User: The target is a putative nucleic acid-binding protein containing a PIN domain: MLVLDSSIYASIIVKDEFYEACKELVRQRSATLDLSFAESANVIWKQIYQLKRIPSEEADMRAEMLVKLIKYSKIYISSDFLPDATAIAVKYGITVYDSLFITLAKTLDLKFATTDEKLRKMLGKRELKKIFF
The starting design is a 75-residue minibinder: MPSPKTLLKMDPKDAVDLLEIALFIAGYNEEHDEAAEEIENSENLEEITTEEFFDNPAIIKAFYLKAKKQEEEQQ

The predicted pose of the binder on its target:
Amino acid sequence: MLVLDSSIYASIIVKDEFYEACKELVRQRSATLDLSFAESANVIWKQIYQLKRIPSEEADMRAEMLVKLIKYSKIYISSDFLPDATAIAVKYGITVYDSLFITLAKTLDLKFATTDEKLRKMLGKRELKKIFF
Amino acid sequence: MPSPKTLLKMDPKDAVDLLEIALFIAGYNEEHDEAAEEIENSENLEEITTEEFFDNPAIIKAFYLKAKKQEEEQQ
């Protein structure tokens, strides 16, 4: 069972370069945070508004697909992890958003998967190395 | 809420790309193909609701088959 951050679902919904790899990750049993809905949906918005890569007429359909995709995972409530996640964010100099997913993985004793190679490199050389999938 | 009949009226290339994602999410496999052909040939796809569409791989595949035919007719 893996903890997936929002980047995994977003890559599938917008068909970026991680599309095939992320499809394989979601075939496994997975956990995520309720935060993933909004964060992944914001990627659709960026693809439409900032990158102009996706027609705006597709927004509603992609959002509906995104909801169904995320709901295959077991969904945890971010606020339950927020005190510990804030401490981790301060300790490692990462965002609270990233540290919420990391805190979920540590709490459940599960591996964490992300498409964010910068985050993986930054923390893979430190005491959190063992949580990465 | 998006109506799946929009897929019938959009650019076929764009519809095919979107339907490929929908097929993956719905758990489509080859066992759905016989039902999908029957649906494409005998059902009024414009009357399919959003709920019916997203929960049924054979329905999604029927939309894909129609979009794919339309894409091929444009070439």
How does it sit?

Advisor: The binder's second helix lays Leu18, Ile21, Phe24 and Ile25 across a patch that includes target Ile12, Ile13, Met65 and Leu69. Binder Pro2, Leu7 and Phe54 gather around target Met61, and salt bridges reach target Lys15 and Lys68. All structures and binding outcomes here are computed, not measured.

User: Do Ala22 to Gly and Phe24 to Trp strengthen binding?

Advisor: No, predicted binding weakens, so the starting design remains the current lead. Trp24 trades target Arg27 for Leu69, while position 22 still only grazes target Met65. Glycine may also destabilize the helix.

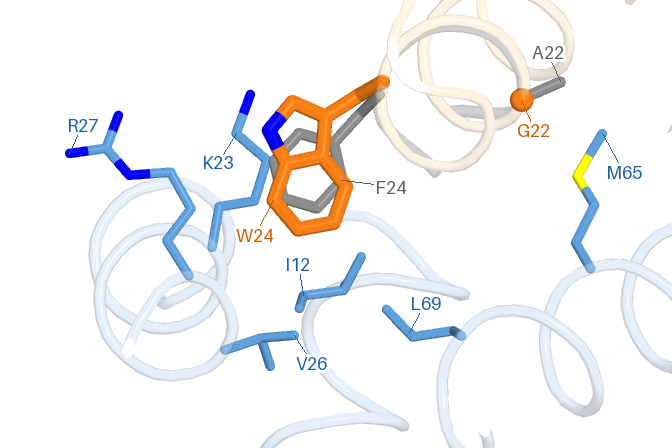
Phe24 to Trp and Ala22 to Gly, with old side chains gray, new ones orange, and target residues, including Arg27, Met65 and Leu69, blue. Throughout, dashed lines are the polar contacts of just the one model drawn; a bond that most other predictions lack is treated as absent in the text.

User: Should I expect Ala22 to Leu and Phe54 to Trp to boost binding?

Advisor: Yes, a boost is predicted, and this mutant becomes the current lead. Leu22 rests against target Met65, and Trp54 offers a larger ring to target Met61, Glu64, Met65 and Lys68. Either could bury more nonpolar surface.

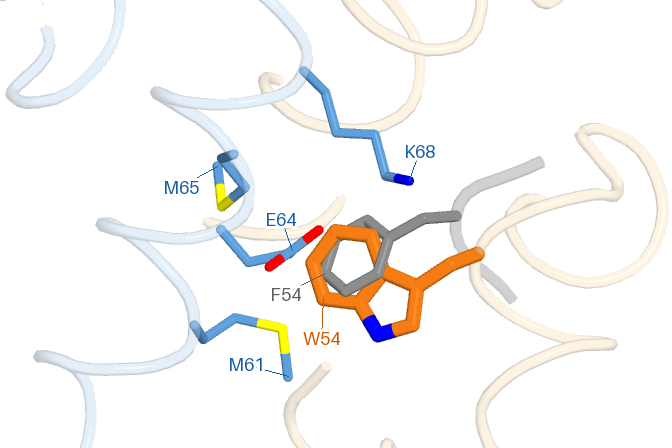
Phe54 to Trp beside target Met61, Glu64, Met65 and Lys68.

User: Is the binder worse after Pro2 to Arg, Leu18 to Asn and Trp54 to Ile?

Advisor: Yes, it is predicted to bind far worse. Arg2 swaps proline's packing for a salt bridge to target Asp60, Asn18 puts a polar amide against the target's methionines, and Ile54 reaches only target Lys68. Lost hydrophobic cover is a plausible cause.

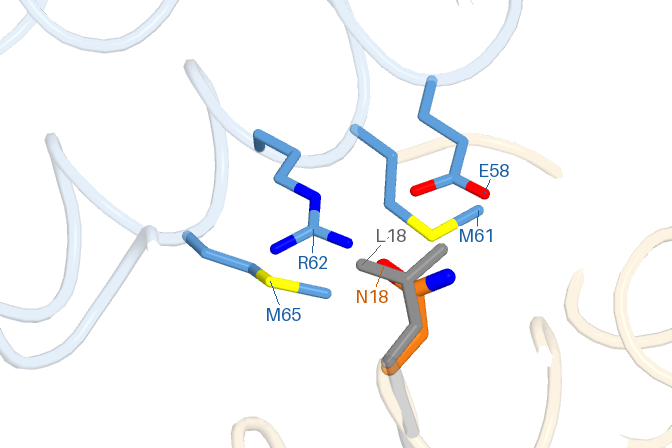
Leu18 to Asn among target Glu58, Met61, Arg62 and Met65.

User: Do Ile21 to Val and Ile48 to Val impair binding?

Advisor: Yes, modelled binding is impaired. Val21 meets target Ile12 instead of Ile13, Lys15 and Met65, and binder Glu20 loses its salt bridge to target Lys15. Loop position 48 makes no lasting contact either way.

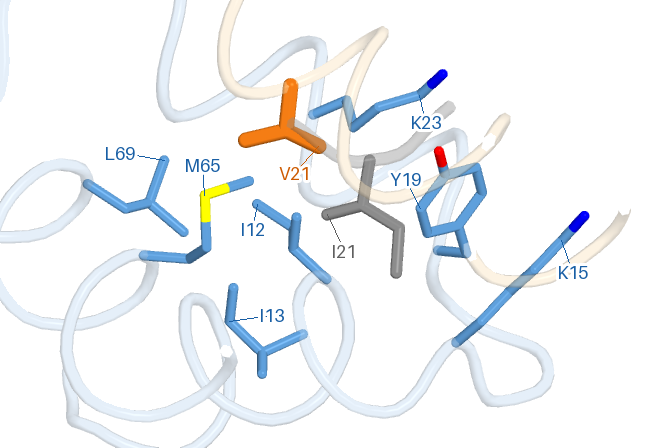
Ile21 to Val near target Ile12, Ile13, Lys15 and Met65.

User: Do Asp17 to Phe, Leu18 to Tyr and Leu22 to Arg bring stronger binding?

Advisor: No, predicted binding weakens sharply, and no reliable placement emerges. Both leucines touch target Met65 in the current lead, so bulkier or charged replacements may fit poorly.

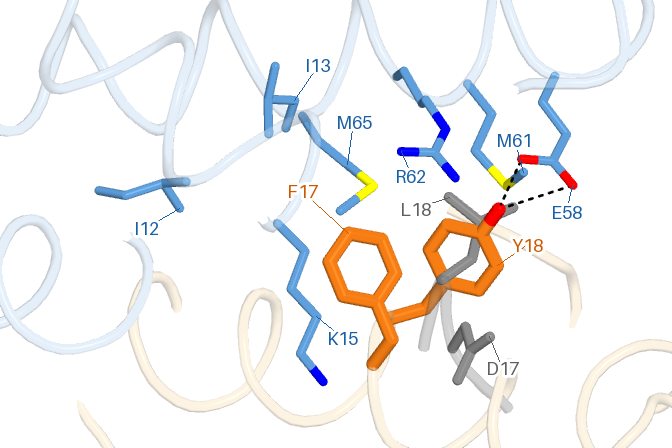
Leu18 to Tyr and Asp17 to Phe near target Ile13, Lys15 and Met65.

User: Should I expect a boost from Thr6 to Val and Thr50 to Leu?

Advisor: Yes, a gain is predicted, making this the current lead. Neither threonine holds a contact, whereas Val6, in the first helix, meets target Glu58 and Met61, and Leu50, in the fourth, meets target Met61 and Glu64. Enclosing that methionine probably helps. The binder also shifts, easing a like-charge encounter between its Asp14 and target Glu58.

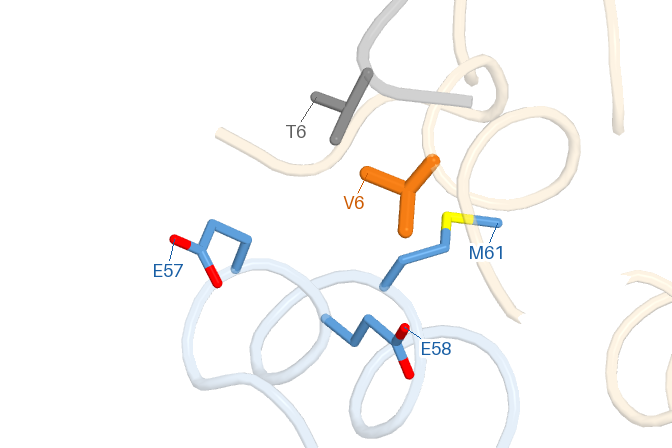
Thr6 to Val beside target Glu57, Glu58 and Met61.

User: Is binding worse after Asp11 to Glu and Phe24 to Trp?

Advisor: Yes, it is computed to be worse. Loop position 11 still just brushes target Glu58, and Trp24 adds target Val26 to Arg27 and Tyr72. Binder Asp14 loses its packing against target Lys15, but the contacts offer no clear explanation.

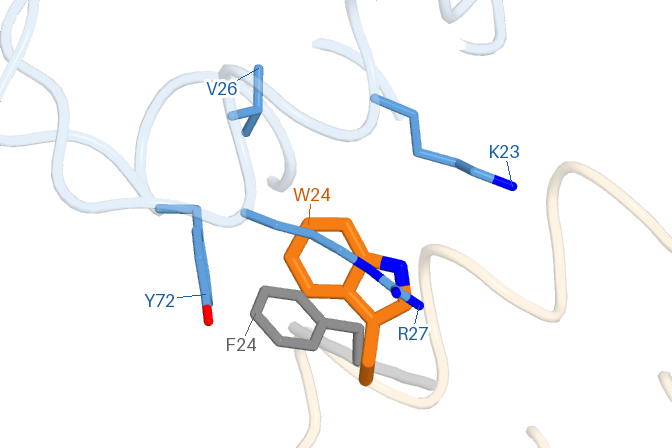
Phe24 to Trp beside target Val26, Arg27 and Tyr72.

User: Do Asp17 to Gln, Leu50 to Tyr and Trp54 to Glu impair binding?

Advisor: Yes, severely in the prediction, which finds no dependable arrangement. Gln17 lacks the charge that pairs Asp17 with target Lys15, Glu54 would put an acid near target Glu64, and Tyr50 may crowd target Met61.

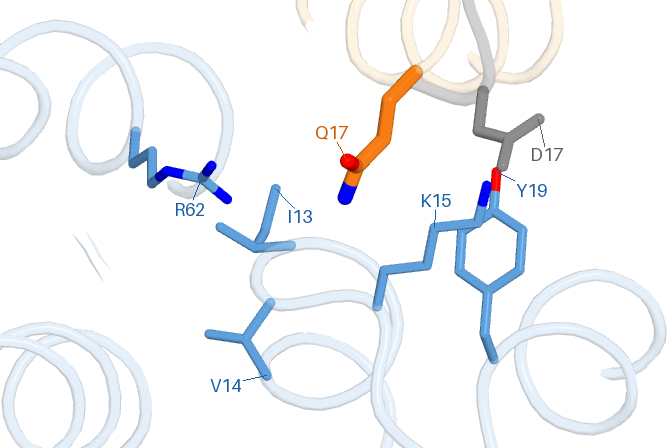
Asp17 to Gln near target Lys15 and Tyr19.

User: Do Val6 to Tyr and Leu50 to His strengthen binding?

Advisor: No, predicted binding is much weaker. Tyr6 hydrogen-bonds to target Glu58 and His50 to target Glu64, but position 50 leaves target Met61 and the binder shifts. The new polar bonds apparently cannot replace the earlier fit.

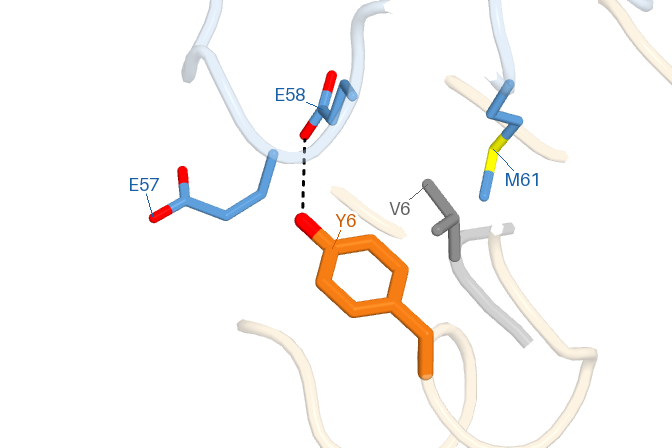
Val6 to Tyr beside target Glu57, Glu58 and Met61.

User: Should I expect Asp17 to Glu and Trp54 to Phe to boost binding?

Advisor: No, expect a steep decline. Glu17 keeps the salt bridge to target Lys15 but loses the backbone hydrogen bond to target Tyr19. Phe54 lacks the ring NH to bond with target Glu64. Either loss may matter.

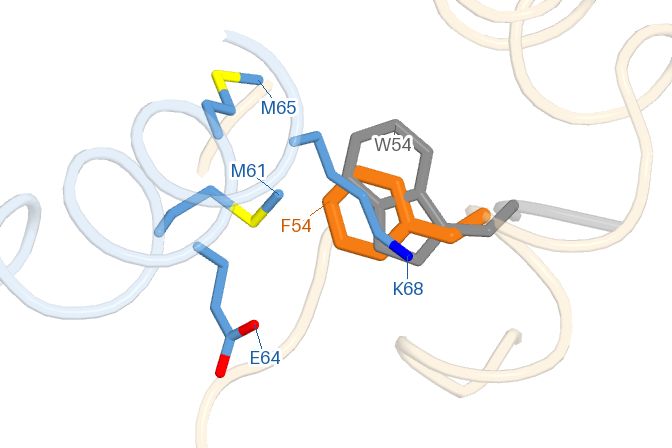
Trp54 to Phe beside target Met61, Glu64 and Lys68.

User: Is the binder worse after Val6 to Asn and Ile21 to Leu?

Advisor: Yes, far worse by prediction. Asn6 lets go of target Glu58 and Met61, and binder Trp54 loses its hydrogen bond. These losses seem to outweigh Leu21's added contact with target Leu69.

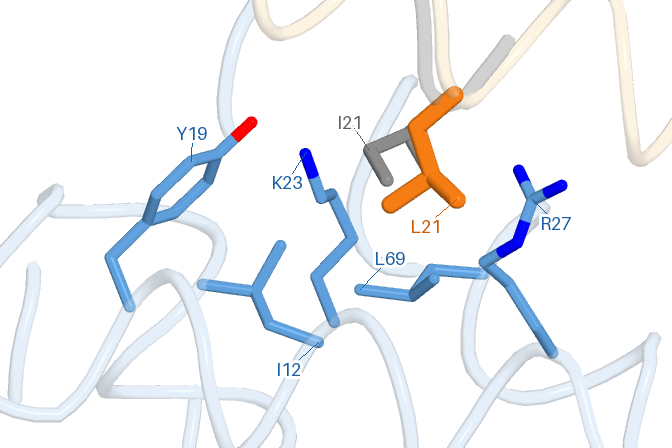
Ile21 to Leu near target Lys23 and Leu69.

User: Do Leu50 to Ser and Trp54 to Phe impair binding?

Advisor: Yes, computed binding suffers. Small, polar Ser50 gives up target Met61 and Glu64, while Phe54 touches both without a hydrogen bond. The fourth helix probably grips less well.

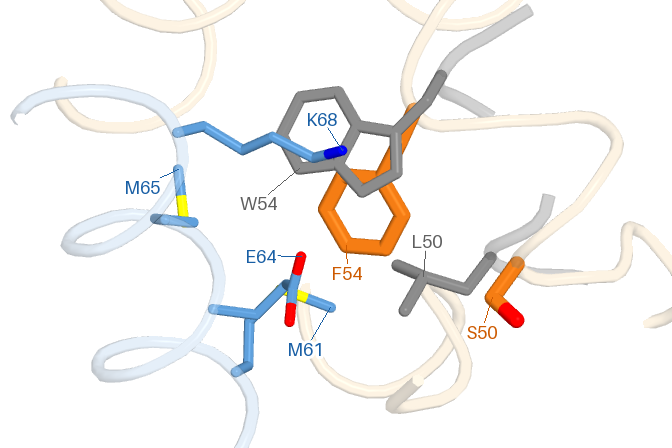
Trp54 to Phe and Leu50 to Ser beside target Met61, Glu64 and Lys68.

User: Do Asp14 to Asn and Leu18 to Tyr bring stronger binding?

Advisor: No, predicted binding drops greatly, leaving the binder's position uncertain. Neutral Asn14 cannot keep aspartate's salt bridges to target Lys15 and Arg62, and tyrosine may be too large for Leu18's place against target Ile13 and Met65.

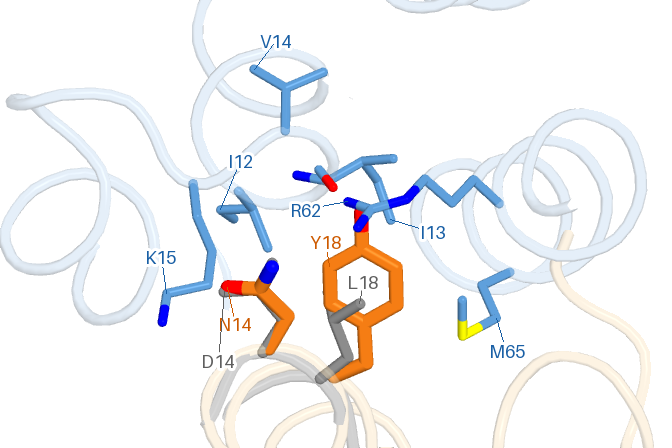
Leu18 to Tyr and Asp14 to Asn, overlaid on the current lead's pose, near target Ile13, Lys15, Arg62 and Met65.

User: Should I expect a boost from Leu18 to Tyr and Leu50 to Asn?

Advisor: No, expect a large decline, with no trustworthy docking. The leucines cover target Ile13, Met61 and Met65 between them, and more polar replacements probably suit that surface poorly.

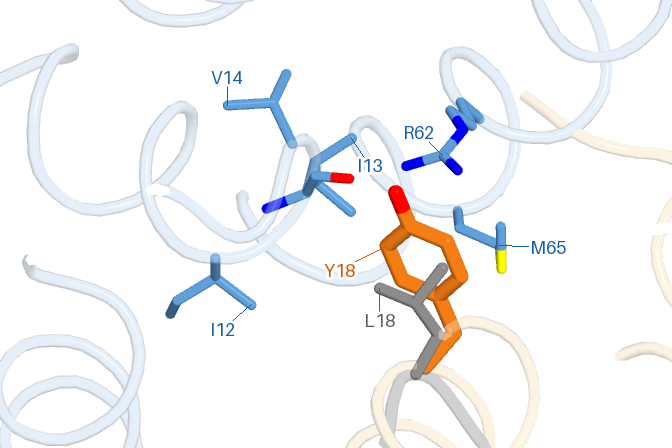
Leu18 to Tyr, overlaid on the current lead's pose, near target Ile13 and Met65.

User: Is binding worse after Ile21 to Val, Phe24 to Leu and Glu71 to Leu?

Advisor: No, it is predicted to be better, and this mutant becomes the current lead. Val21 touches target Ile12, Tyr19 and Lys23, where isoleucine reaches only Lys23. Leu24 keeps target Arg27 but drops Tyr72, and position 71, in the fifth helix, has no persistent contact. Val21 also appears in an earlier losing mutant, so its value may depend on the shifted pose or the accompanying substitutions.

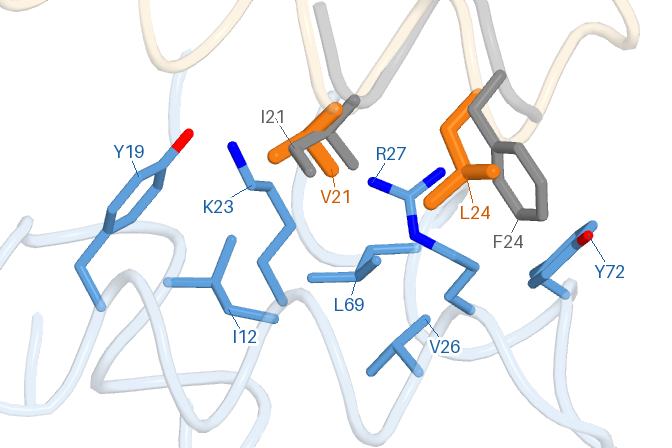
Ile21 to Val and Phe24 to Leu near target Ile12, Tyr19, Lys23 and Arg27.

User: Do Leu18 to Asn, Leu24 to Lys and Leu50 to Met impair binding?

Advisor: Yes, modelled binding is badly impaired, and no convincing complex forms. Asn18 would remove nonpolar cover from target Ile13 and Met65, Lys24 could repel target Arg27, and flexible Met50 may sit differently on target Met61.

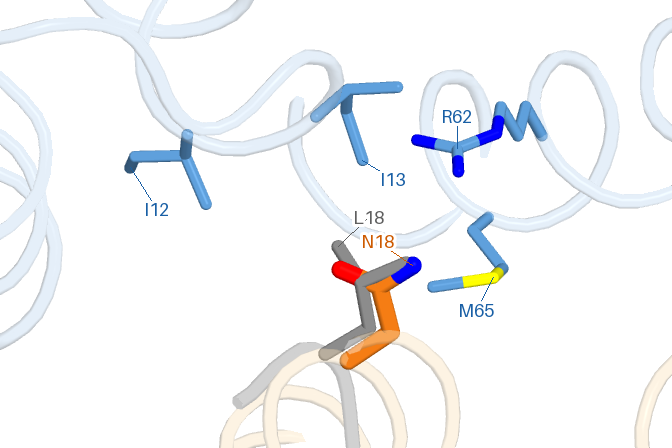
Leu18 to Asn near target Ile13 and Met65.

User: Do Leu7 to Trp and Asp14 to Glu strengthen binding?

Advisor: No, predicted binding weakens greatly. Trp7 adds target Met61 to Met65, and Glu14 keeps both salt bridges. However, packing against target Tyr19 and Ile13 thins, and binder Trp54 loses its hydrogen bond, suggesting that the larger side chains disturb the fit elsewhere.

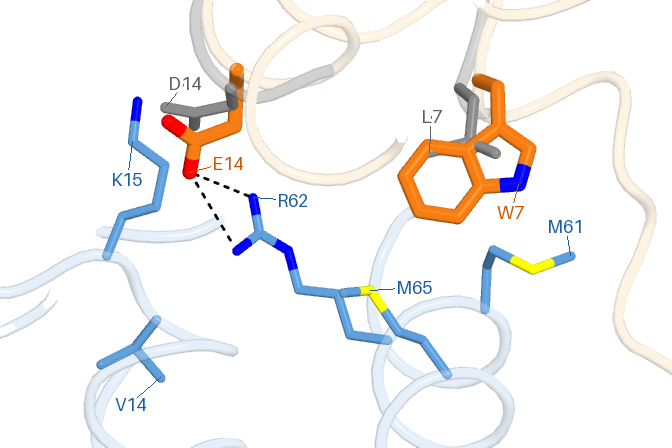
Asp14 to Glu and Leu7 to Trp near target Lys15, Met61, Arg62 and Met65.

User: Which design is best overall, and what does this target want?

Advisor: The best carries Thr6 to Val, Ile21 to Val, Ala22 to Leu, Phe24 to Leu, Thr50 to Leu, Phe54 to Trp and Glu71 to Leu, and is predicted to bind far better than the start.
Its sequence is: MPSPKVLLKMDPKDAVDLLEVLLLIAGYNEEHDEAAEEIENSENLEEITLEEFWDNPAIIKAFYLKAKKQLEEQQ

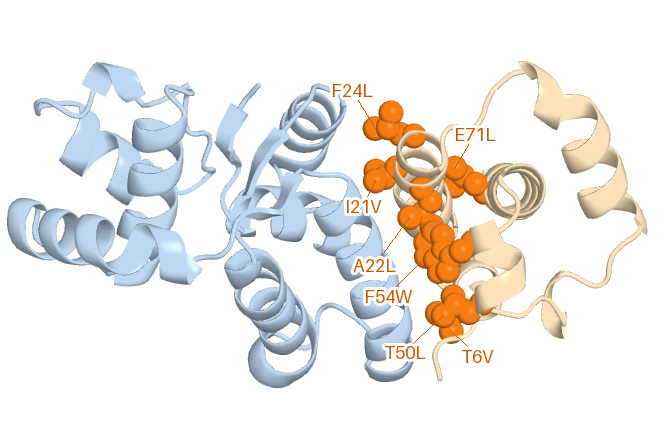
The final complex, with the target pale blue, the binder pale orange and side chains that differ from the start as orange spheres.

The predictions favor nonpolar cover over target Ile13, Met61 and Met65, supplied by binder Val6, Leu7, Leu18, Leu22 and Leu50, with Trp54 adding both packing and a hydrogen bond to target Glu64. Binder Val21, Leu24 and Ile25 extend the contact toward target Ile12, Arg27 and Leu69. Short acids suit the neighboring basic patch, where binder Asp14 pairs with target Lys15 and Arg62, and binder Asp17 with target Lys15.

The predictions disfavor mutants with Asn or Tyr at binder positions 6 or 18, polar residues at 50, Trp at 7 or 24, longer or neutral residues at 14 or 17, or a replacement for Trp54. Because every mutant combines substitutions, each of these single-position preferences remains an inference.